The binder covers a mostly helical surface on a putative arsenate reductase from Candidatus Pelagibacterales. One long helix supplies most of it, mixing hydrophobic and charged side chains, with a loop and neighbouring helices along the edges.

The target sequence is: MKKLLFVCTGNSHRSILAESVVNKYHKDKFIGYSAGSKPSGIINKYVIKYLNENNFDTKNLSSKNFNKFLDDKTIFDQVFTVCNNASDEVCPVWPSPEKIVHWDIEDPVYVINDLEKSDKPNREELISIEIHKTYSNLETRINDWIKNYEK

The starting minibinder, 75 residues long, is: SAEEELRRAVRRAARRNPKVDEQVVEAMVDNFRQARRKGNGERYIEFHRRFFKKHGASEEEIEEGVRKARAFLAQ

Computed backbone of the complex, before any changes:
């Protein structure tokens, strides 16, 4: 089993979605993990709702610092940093840069927070659509990487 | 245009649920624009089916939206 780590700042949105794709659709050959550099400790409730509504297993998901894996000396076959390079957000770098792939994935948190603060009666529907956009970008990137990894 | 036909089909699928209003319709159309740019249209079509099934659209309305989405994505 190949171990794949997805890292973002909060470990609440993008990296959680990426871990979930691997563990649902690629579990025959890969194990997905996620972590953050500044984890909130809480996965976004709309991300959990999205995953549950789309039949993902969410019981073992958590928001955690990537230092847990460094301290445990866990070895990953590949590390992915998932962040938006066009923003002020800075993705953490892993100690072994030759095993790092960087994906510029727009952070959904700003749109989700703006919608959540709104008084729109349809804000949860709009949030679900925004999360699906992020999910689909990540799923495409993961599927393409796995296809090339397997040749 | 294929986008206007898509918008109308999404609007028809939305008409039975007041939470799925014009703003949600435009967000769904915008997602298909991004899907065309990224070449990931079938994933958005599956989401479209699940979303409207959850929100009370008929199978006929959902599949009309799927046909229009495929036409839009092919351009």
């Amino acid at each position: 089993m190949k171990k794949l780590l997805f890292v973002c700042t909060g470990n609440s949105h993008r990296s959680i979605l990426a871990e979930s794709v691997v563990n649902k659709y690629h579990k025959d050959k890969f194990i997905g993990y996620s972590a953050g550099s500044k984890p909130s400790g809480i996965i976004n409730k709309y991300v959990i709702k999205y995953l549950n509504e789309n039949n993902f297993d969410t019981k073992n998901l958590s928001s955690k610092n990537f230092n847990k894996f460094l301290d445990d000396k866990t070895i990953f076959d590949q590390v992915f940093t998932v962040c938006n390079n066009a923003s002020d957000e800075v993705c953490p770098v892993w100690p072994s840069p030759e095993k790092i792939v960087h994906w510029d994935i727009e952070d959904p948190v700003y749109v989700i927070n703006d919608l959540e603060k709104s008084d729109k009666p349809n804000r949860e529907e709009l949030i679900s659509i925004e999360i699906h956009k992020t999910y689909s970008n990540l799923e495409t990137r993961i599927n393409d990487w796995i296809k090339n990894y397997e040749k | 245009s294929a986008e206007e036909e898509l918008r109308r089909a999404v609007r028809r699928a939305a008409r039975r649920n007041p939470k799925v209003d014009e703003q949600v319709v435009e967000a769904m159309v915008d997602n298909f624009r991004q899907a065309r740019r990224k070449g990931n249209g079938e994933r958005y079509i599956e989401f479209h089916r699940r979303f409207f099934k959850k929100h009370g659209a008929s199978e006929e309305e959902i599949e009309e939206g799927v046909r229009k989405a495929r036409a839009f994505l092919a351009q």

The binder meets this surface through its second and third helices and nearby loops. Each candidate below makes one mutation in the reference, meaning the best design so far. All structures and binding effects here come from computation, and none has been measured.

## Candidate 1: F47T

F47, on binder helix 3, rests against target Y50, I129 and H132. Replacing it with threonine is predicted to be deleterious. No reliable bound arrangement emerges, but a short side chain probably cannot cover the patch that the ring spans.

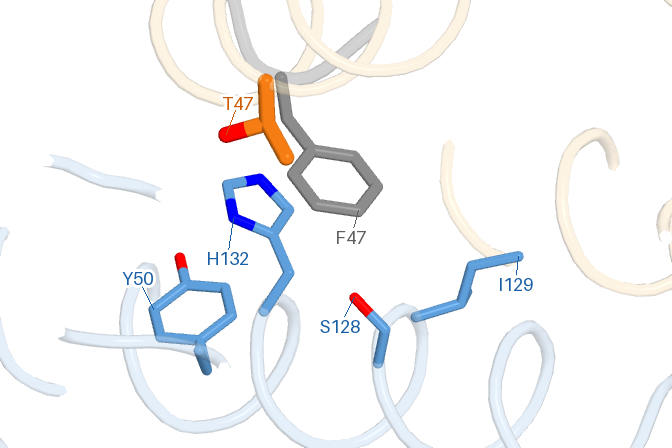
F47T overlaid on the reference pose near target Y50, I129 and H132, with the old side chain gray, the new one orange and target residues blue. Here and below, any dashes link polar atoms that lie close in one sampled model; a bond that most other predictions lack is treated as absent in the text.

## Candidate 2: Q23N

On binder helix 2, Q23 hydrogen-bonds to target K120 and lies against both K120 and L126. The asparagine variant is a poorer predicted binder. Its placement is uncertain, though the shorter polar side chain may offer too little hydrocarbon surface to L126.

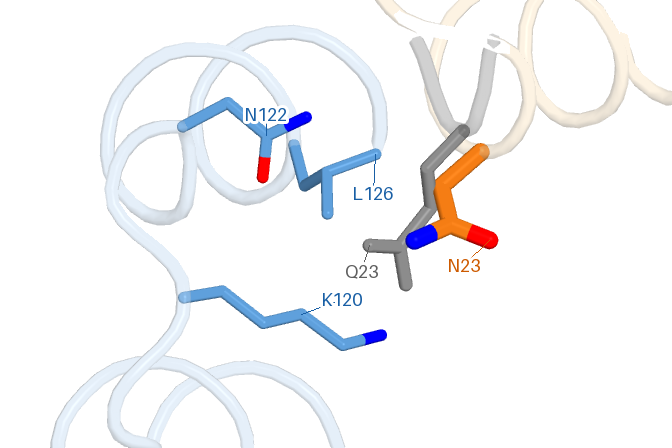
Q23N beside target K120, N122 and L126.

## Candidate 3: R50L

R50 of binder helix 3 forms a hydrogen bond with target N54. Leucine here is predicted to be beneficial, and this candidate becomes the reference. L50 packs against N54 instead. Elsewhere, binder D30 gains a salt bridge to target K133, while binder N31 loses its hydrogen bond to the backbone of target I129. The benefit could reflect a less flexible side chain, the new charge pair, or both.

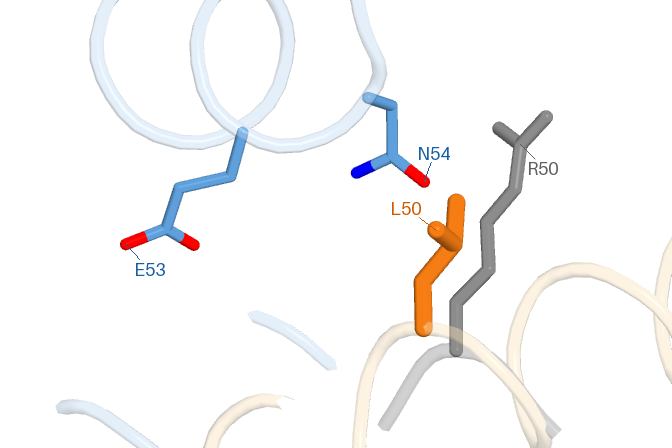
R50L with target E53 and N54.

## Candidate 4: R43H

Binder R43, also on helix 3, touches target Y25 and E139 and forms a salt bridge with the latter. Histidine makes a poorer predicted binder. It touches both residues, but offers E139 a hydrogen bond in place of the salt bridge. Histidine is usually uncharged, which likely makes it a weaker partner for glutamate.

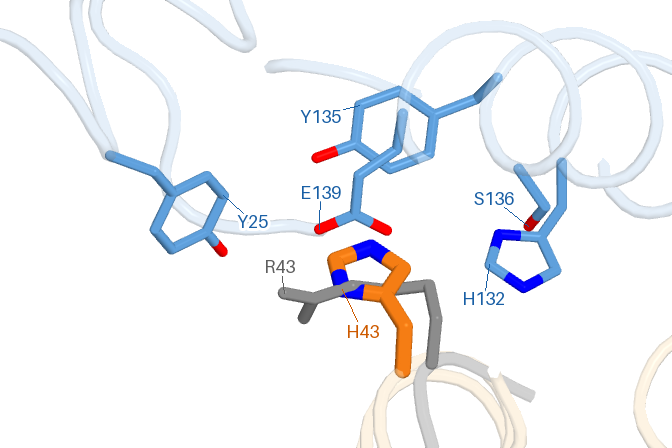
R43H near target Y25, Y135 and E139.

## Candidate 5: K19H

From a binder loop, K19 leans on target E125. The change to histidine is predicted to be strongly deleterious. The variant cannot be placed with confidence; lysine's reach and positive charge may suit this acidic neighbour, even without a salt bridge.

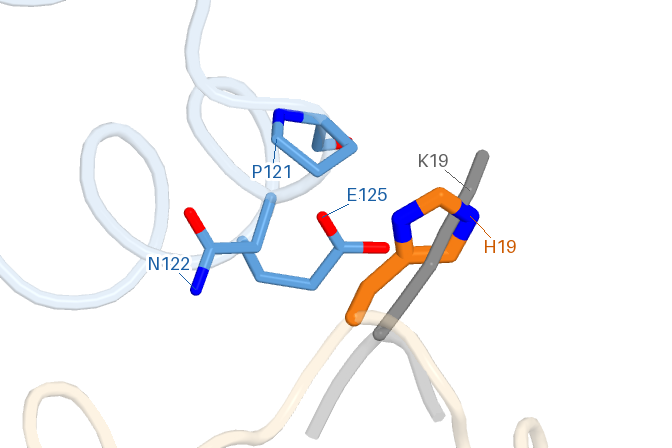
K19H overlaid on the reference pose, with target P121, N122 and E125.

## Candidate 6: K54R

K54, on binder helix 3, makes a salt bridge with target E53 but also sits near the positively charged target K49. With arginine, the design is a better predicted binder and takes over as the reference. R54 keeps the packing and salt bridge with E53, and the close approach to K49 disappears. Reduced repulsion is a plausible explanation.

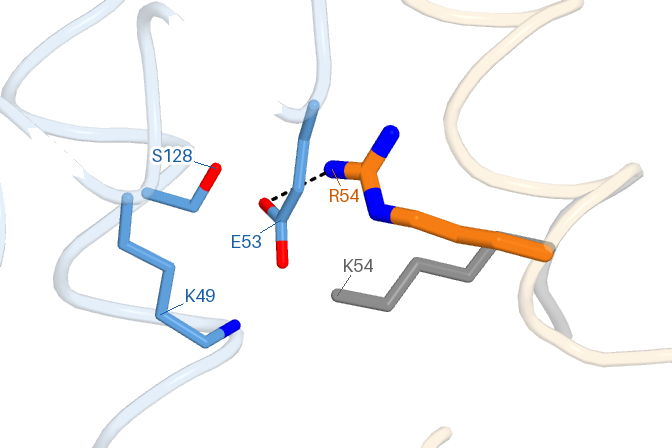
K54R alongside target K49, E53 and S128.

## Candidate 7: Q23Y

Tyrosine now replaces binder Q23, which contacts target K120 and L126. This mutation is predicted to be deleterious. The ring only grazes those residues and makes no hydrogen bond to K120, although binder K19 gains a backbone hydrogen bond with target N122. Despite its size, tyrosine seems to pack less well here.

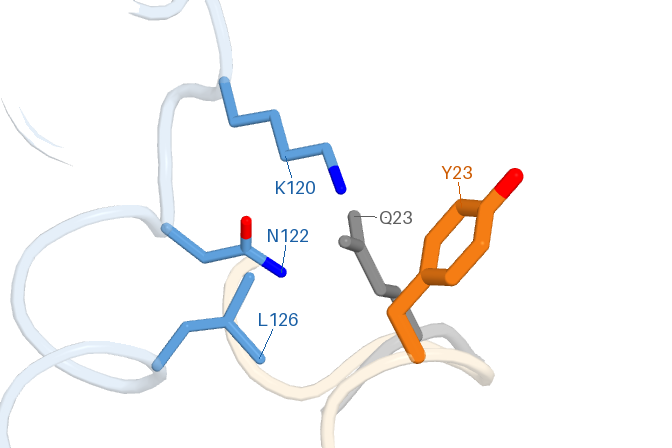
Q23Y with target K120, N122 and L126.

## Candidate 8: R54A

Binder R54, which packs and pairs with target E53, is cut back to alanine. The result is a far poorer predicted binder, with no dependable model of the complex. Alanine avoids repelling target K49 but cannot form a salt bridge, suggesting that the attraction to E53 matters more.

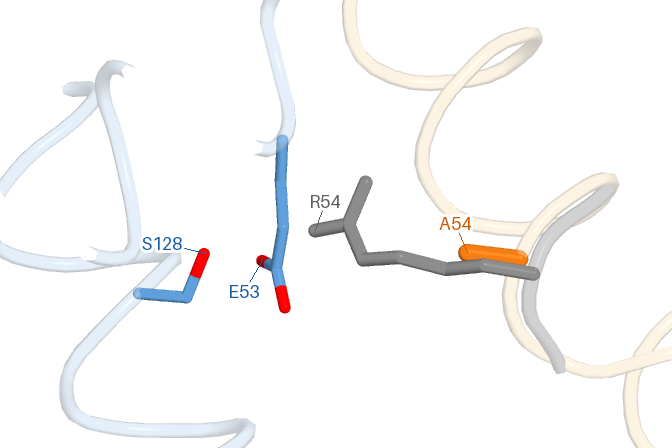
R54A near target E53 and S128.

## Candidate 9: A27W

The small A27 on binder helix 2 sits against target I129. Tryptophan is predicted to be highly deleterious. It still contacts I129, but binder V24 loses touch with target N122, and the salt bridge from binder D30 to target K133 breaks. The bulky ring probably keeps the helix from seating closely.

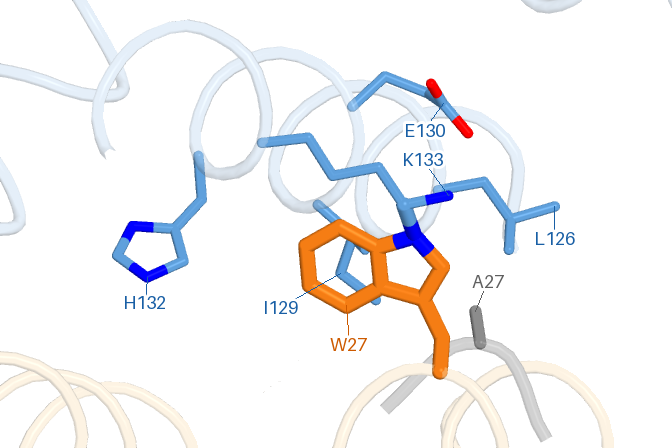
A27W among target L126, I129 and K133.

## Candidate 10: K38L

Near the end of binder helix 2, K38 donates a hydrogen bond to target N137. Leucine is predicted to be beneficial and is carried forward. L38 only brushes target S136, N137 and T140, while binder Q34 gains a hydrogen bond to the backbone of target K133. Such light contact from leucine explains little, so the effect may be indirect.

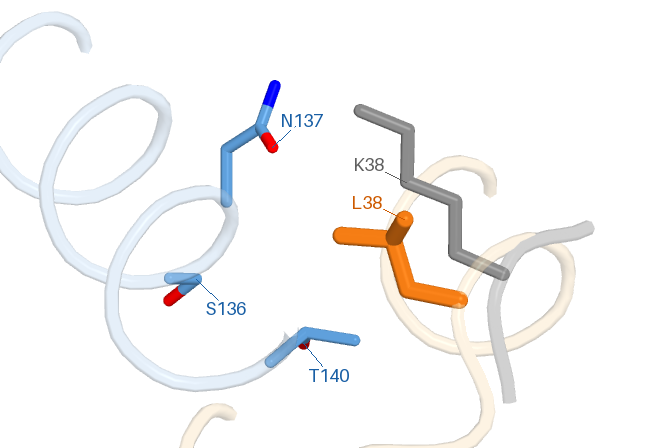
K38L beside target S136, N137 and T140.

## Candidate 11: V24A

V24, on binder helix 2, nestles against target N122 and L126. Trimming it to alanine gives a much poorer predicted binder. The new contacts cannot be established, but removing two methyl groups likely leaves a gap in the packing.

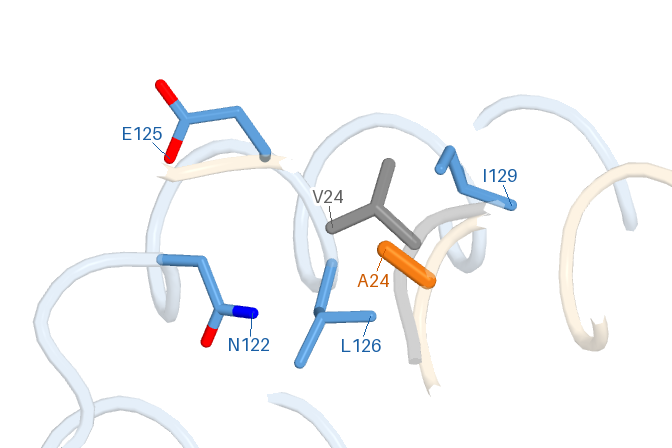
V24A overlaid on the reference pose, with target N122, E125 and L126.

## Candidate 12: R43A

In the current reference, binder R43 lies against target Y25, Y135 and E139, with a hydrogen bond to Y25 and a salt bridge to E139. Alanine is predicted to be severely deleterious and yields no trustworthy pose. Together with the milder setback from histidine, this suggests that both packing and charge count.

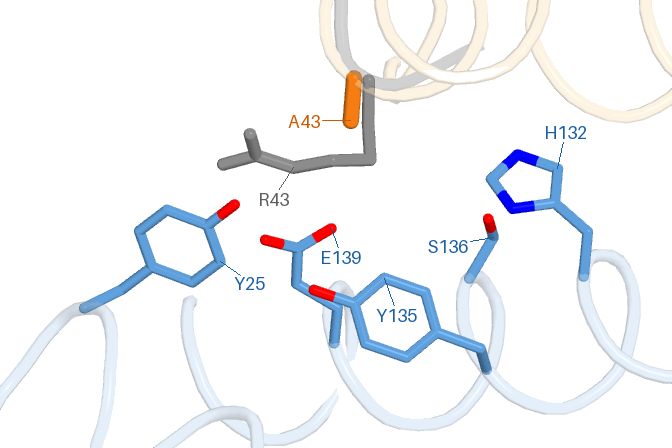
R43A overlaid on the reference pose, near target Y25, Y135 and E139.

## Candidate 13: Y44G

Y44 of binder helix 3 packs against target H132 and S136. Glycine produces a better predicted binder, which becomes the reference. G44 scarcely reaches H132; binder N40 gains a hydrogen bond to S136, and binder Q23 stops packing against target K120. Glycine usually destabilizes helices, and the contacts do not clearly explain the gain. Perhaps removing the ring lets the adjacent loop settle closer.

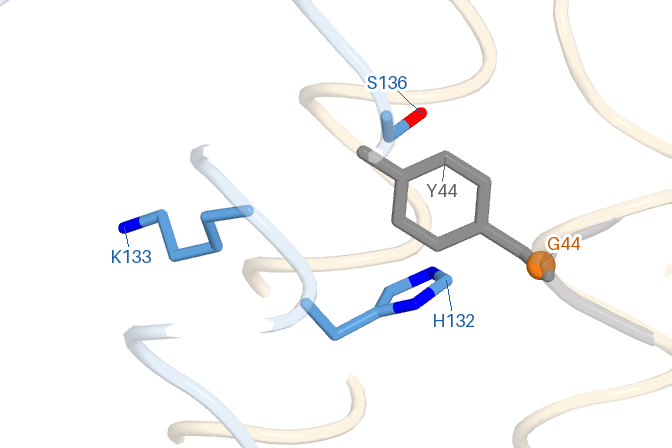
Y44G with target H132, K133 and S136.

## Candidate 14: N40Q

Binder loop residue N40 hydrogen-bonds to target S136, E139 and T140. Lengthening it to glutamine is predicted to be neutral, so the reference stands. Q40 keeps only the bond to T140, and binder R43 loses contact with target Y135. The full polar network appears dispensable, possibly because water can replace it.

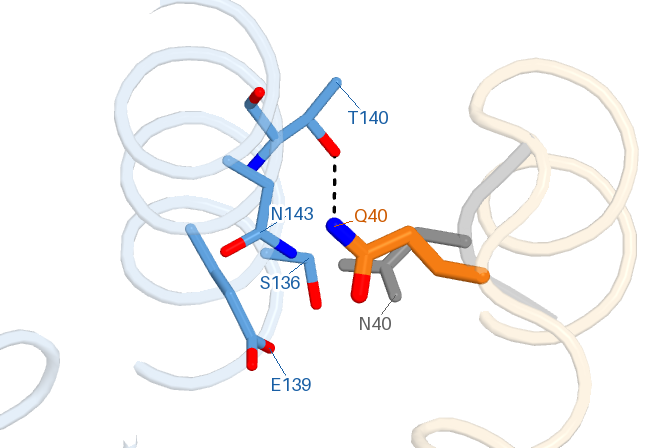
N40Q near target S136, E139 and T140.

## Candidate 15: H55Y

H55, on binder helix 3, both touches and hydrogen-bonds to target E125. The tyrosine variant is a poorer predicted binder. Both interactions persist, and binder Q23 regains its packing against target K120, so the contacts leave the result unexplained. The larger ring may be harder to accommodate.

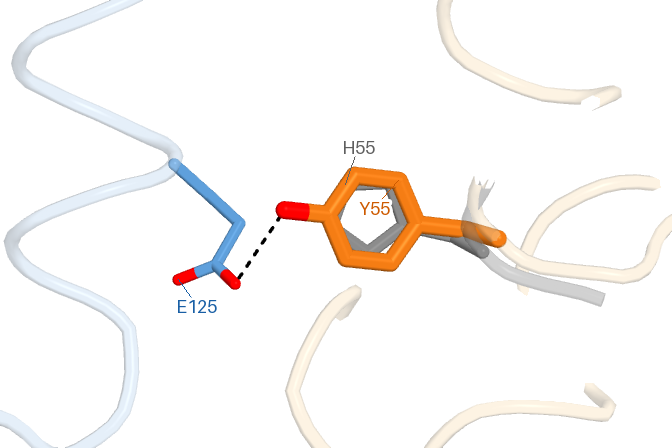
H55Y beside target E125.

## Candidate 16: Q23T

Binder Q23 currently hydrogen-bonds to target K120 and rests on target L126. Threonine is predicted to be neutral and is not kept. It retains the L126 contact without the K120 bond, while binder K19 gains a backbone hydrogen bond with target N122. Considering asparagine and tyrosine too, a good fit against L126 seems more important than bonding to K120.

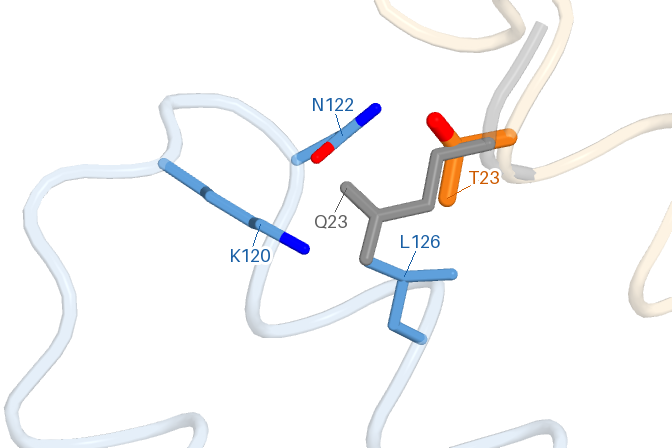
Q23T alongside target K120, N122 and L126.

## Candidate 17: H55N

Binder H55, with its packing and hydrogen bond to target E125, now becomes asparagine. Predicted binding is essentially unchanged, and histidine stays. The new side chain hardly meets E125, but binder D21 packs against target N122, binder Q23 hydrogen-bonds to it, and binder R54 hydrogen-bonds to target S128. These additions may offset the loss.

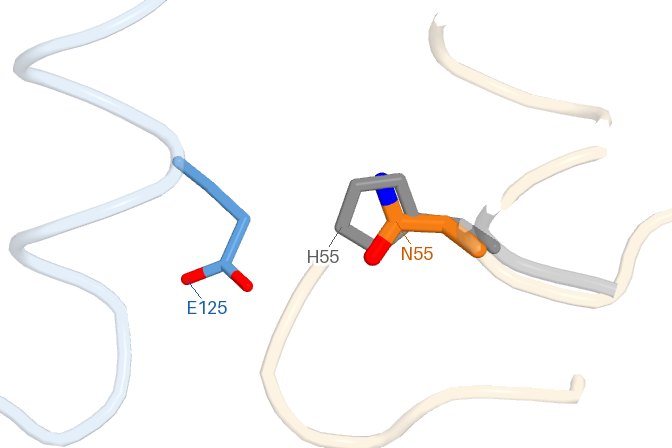
H55N with target E125.

## Candidate 18: F47Q

Glutamine replaces binder F47, which spans target Y50, I129 and H132. The mutation is predicted to be deleterious. Q47 reaches only H132, and amid other shifts, binder F51 loses contact with I129 while binder V24 gains it. As with threonine, a polar side chain seems a poor substitute for the broad hydrophobic ring.

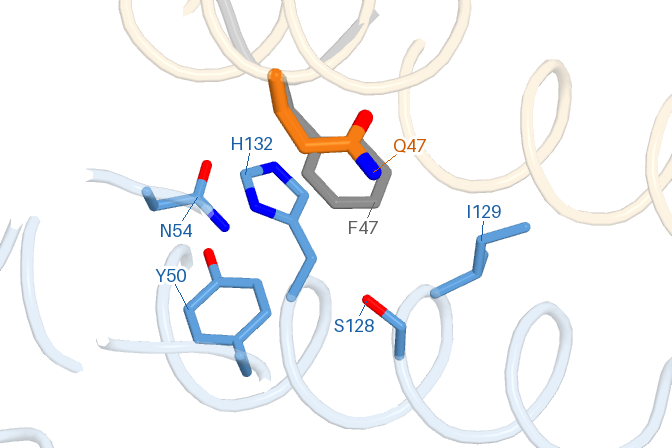
F47Q among target Y50, I129 and H132.

## What the predictions favor

The best design is candidate 13, carrying K38L+Y44G+R50L+K54R, and it is a far better predicted binder than the start.

Its sequence is: SAEEELRRAVRRAARRNPKVDEQVVEAMVDNFRQARRLGNGERGIEFHRLFFKRHGASEEEIEEGVRKARAFLAQ

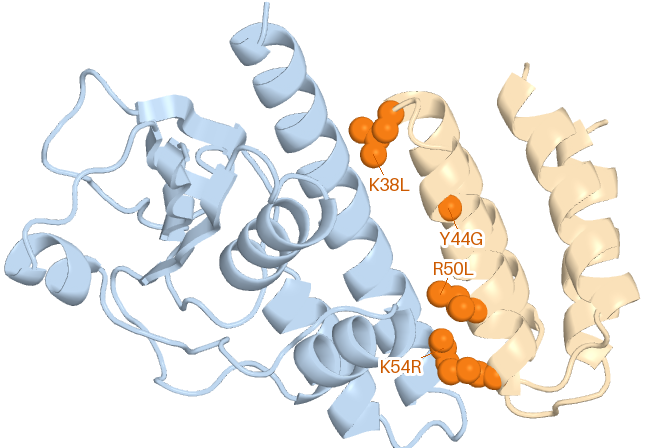
The final complex, with the target pale blue, the binder pale orange and the side chains that differ from the start as orange spheres.

The predictions favor a closely fitted hydrophobic centre around target L126 and I129: valine at binder position 24, a small residue at 27 and phenylalanine at 47. Around it, they favor long, positive side chains facing the target's glutamates, with binder K19 at target E125, binder R43 at target E139 and binder R54 at target E53.

Individual hydrogen bonds appear more negotiable. On the binder, leucine is preferred to the original charged residues at 38 and 50, and glycine to tyrosine at 44, while threonine at 23, glutamine at 40 and asparagine at 55 are each tolerated. The predictions argue against a polar residue at 47, histidine at 43, asparagine at 23 and tyrosine at 23 or 55. Most of all, they disfavor a bulky ring at 27, histidine at 19, and trimming 24, 43 or 54 to alanine.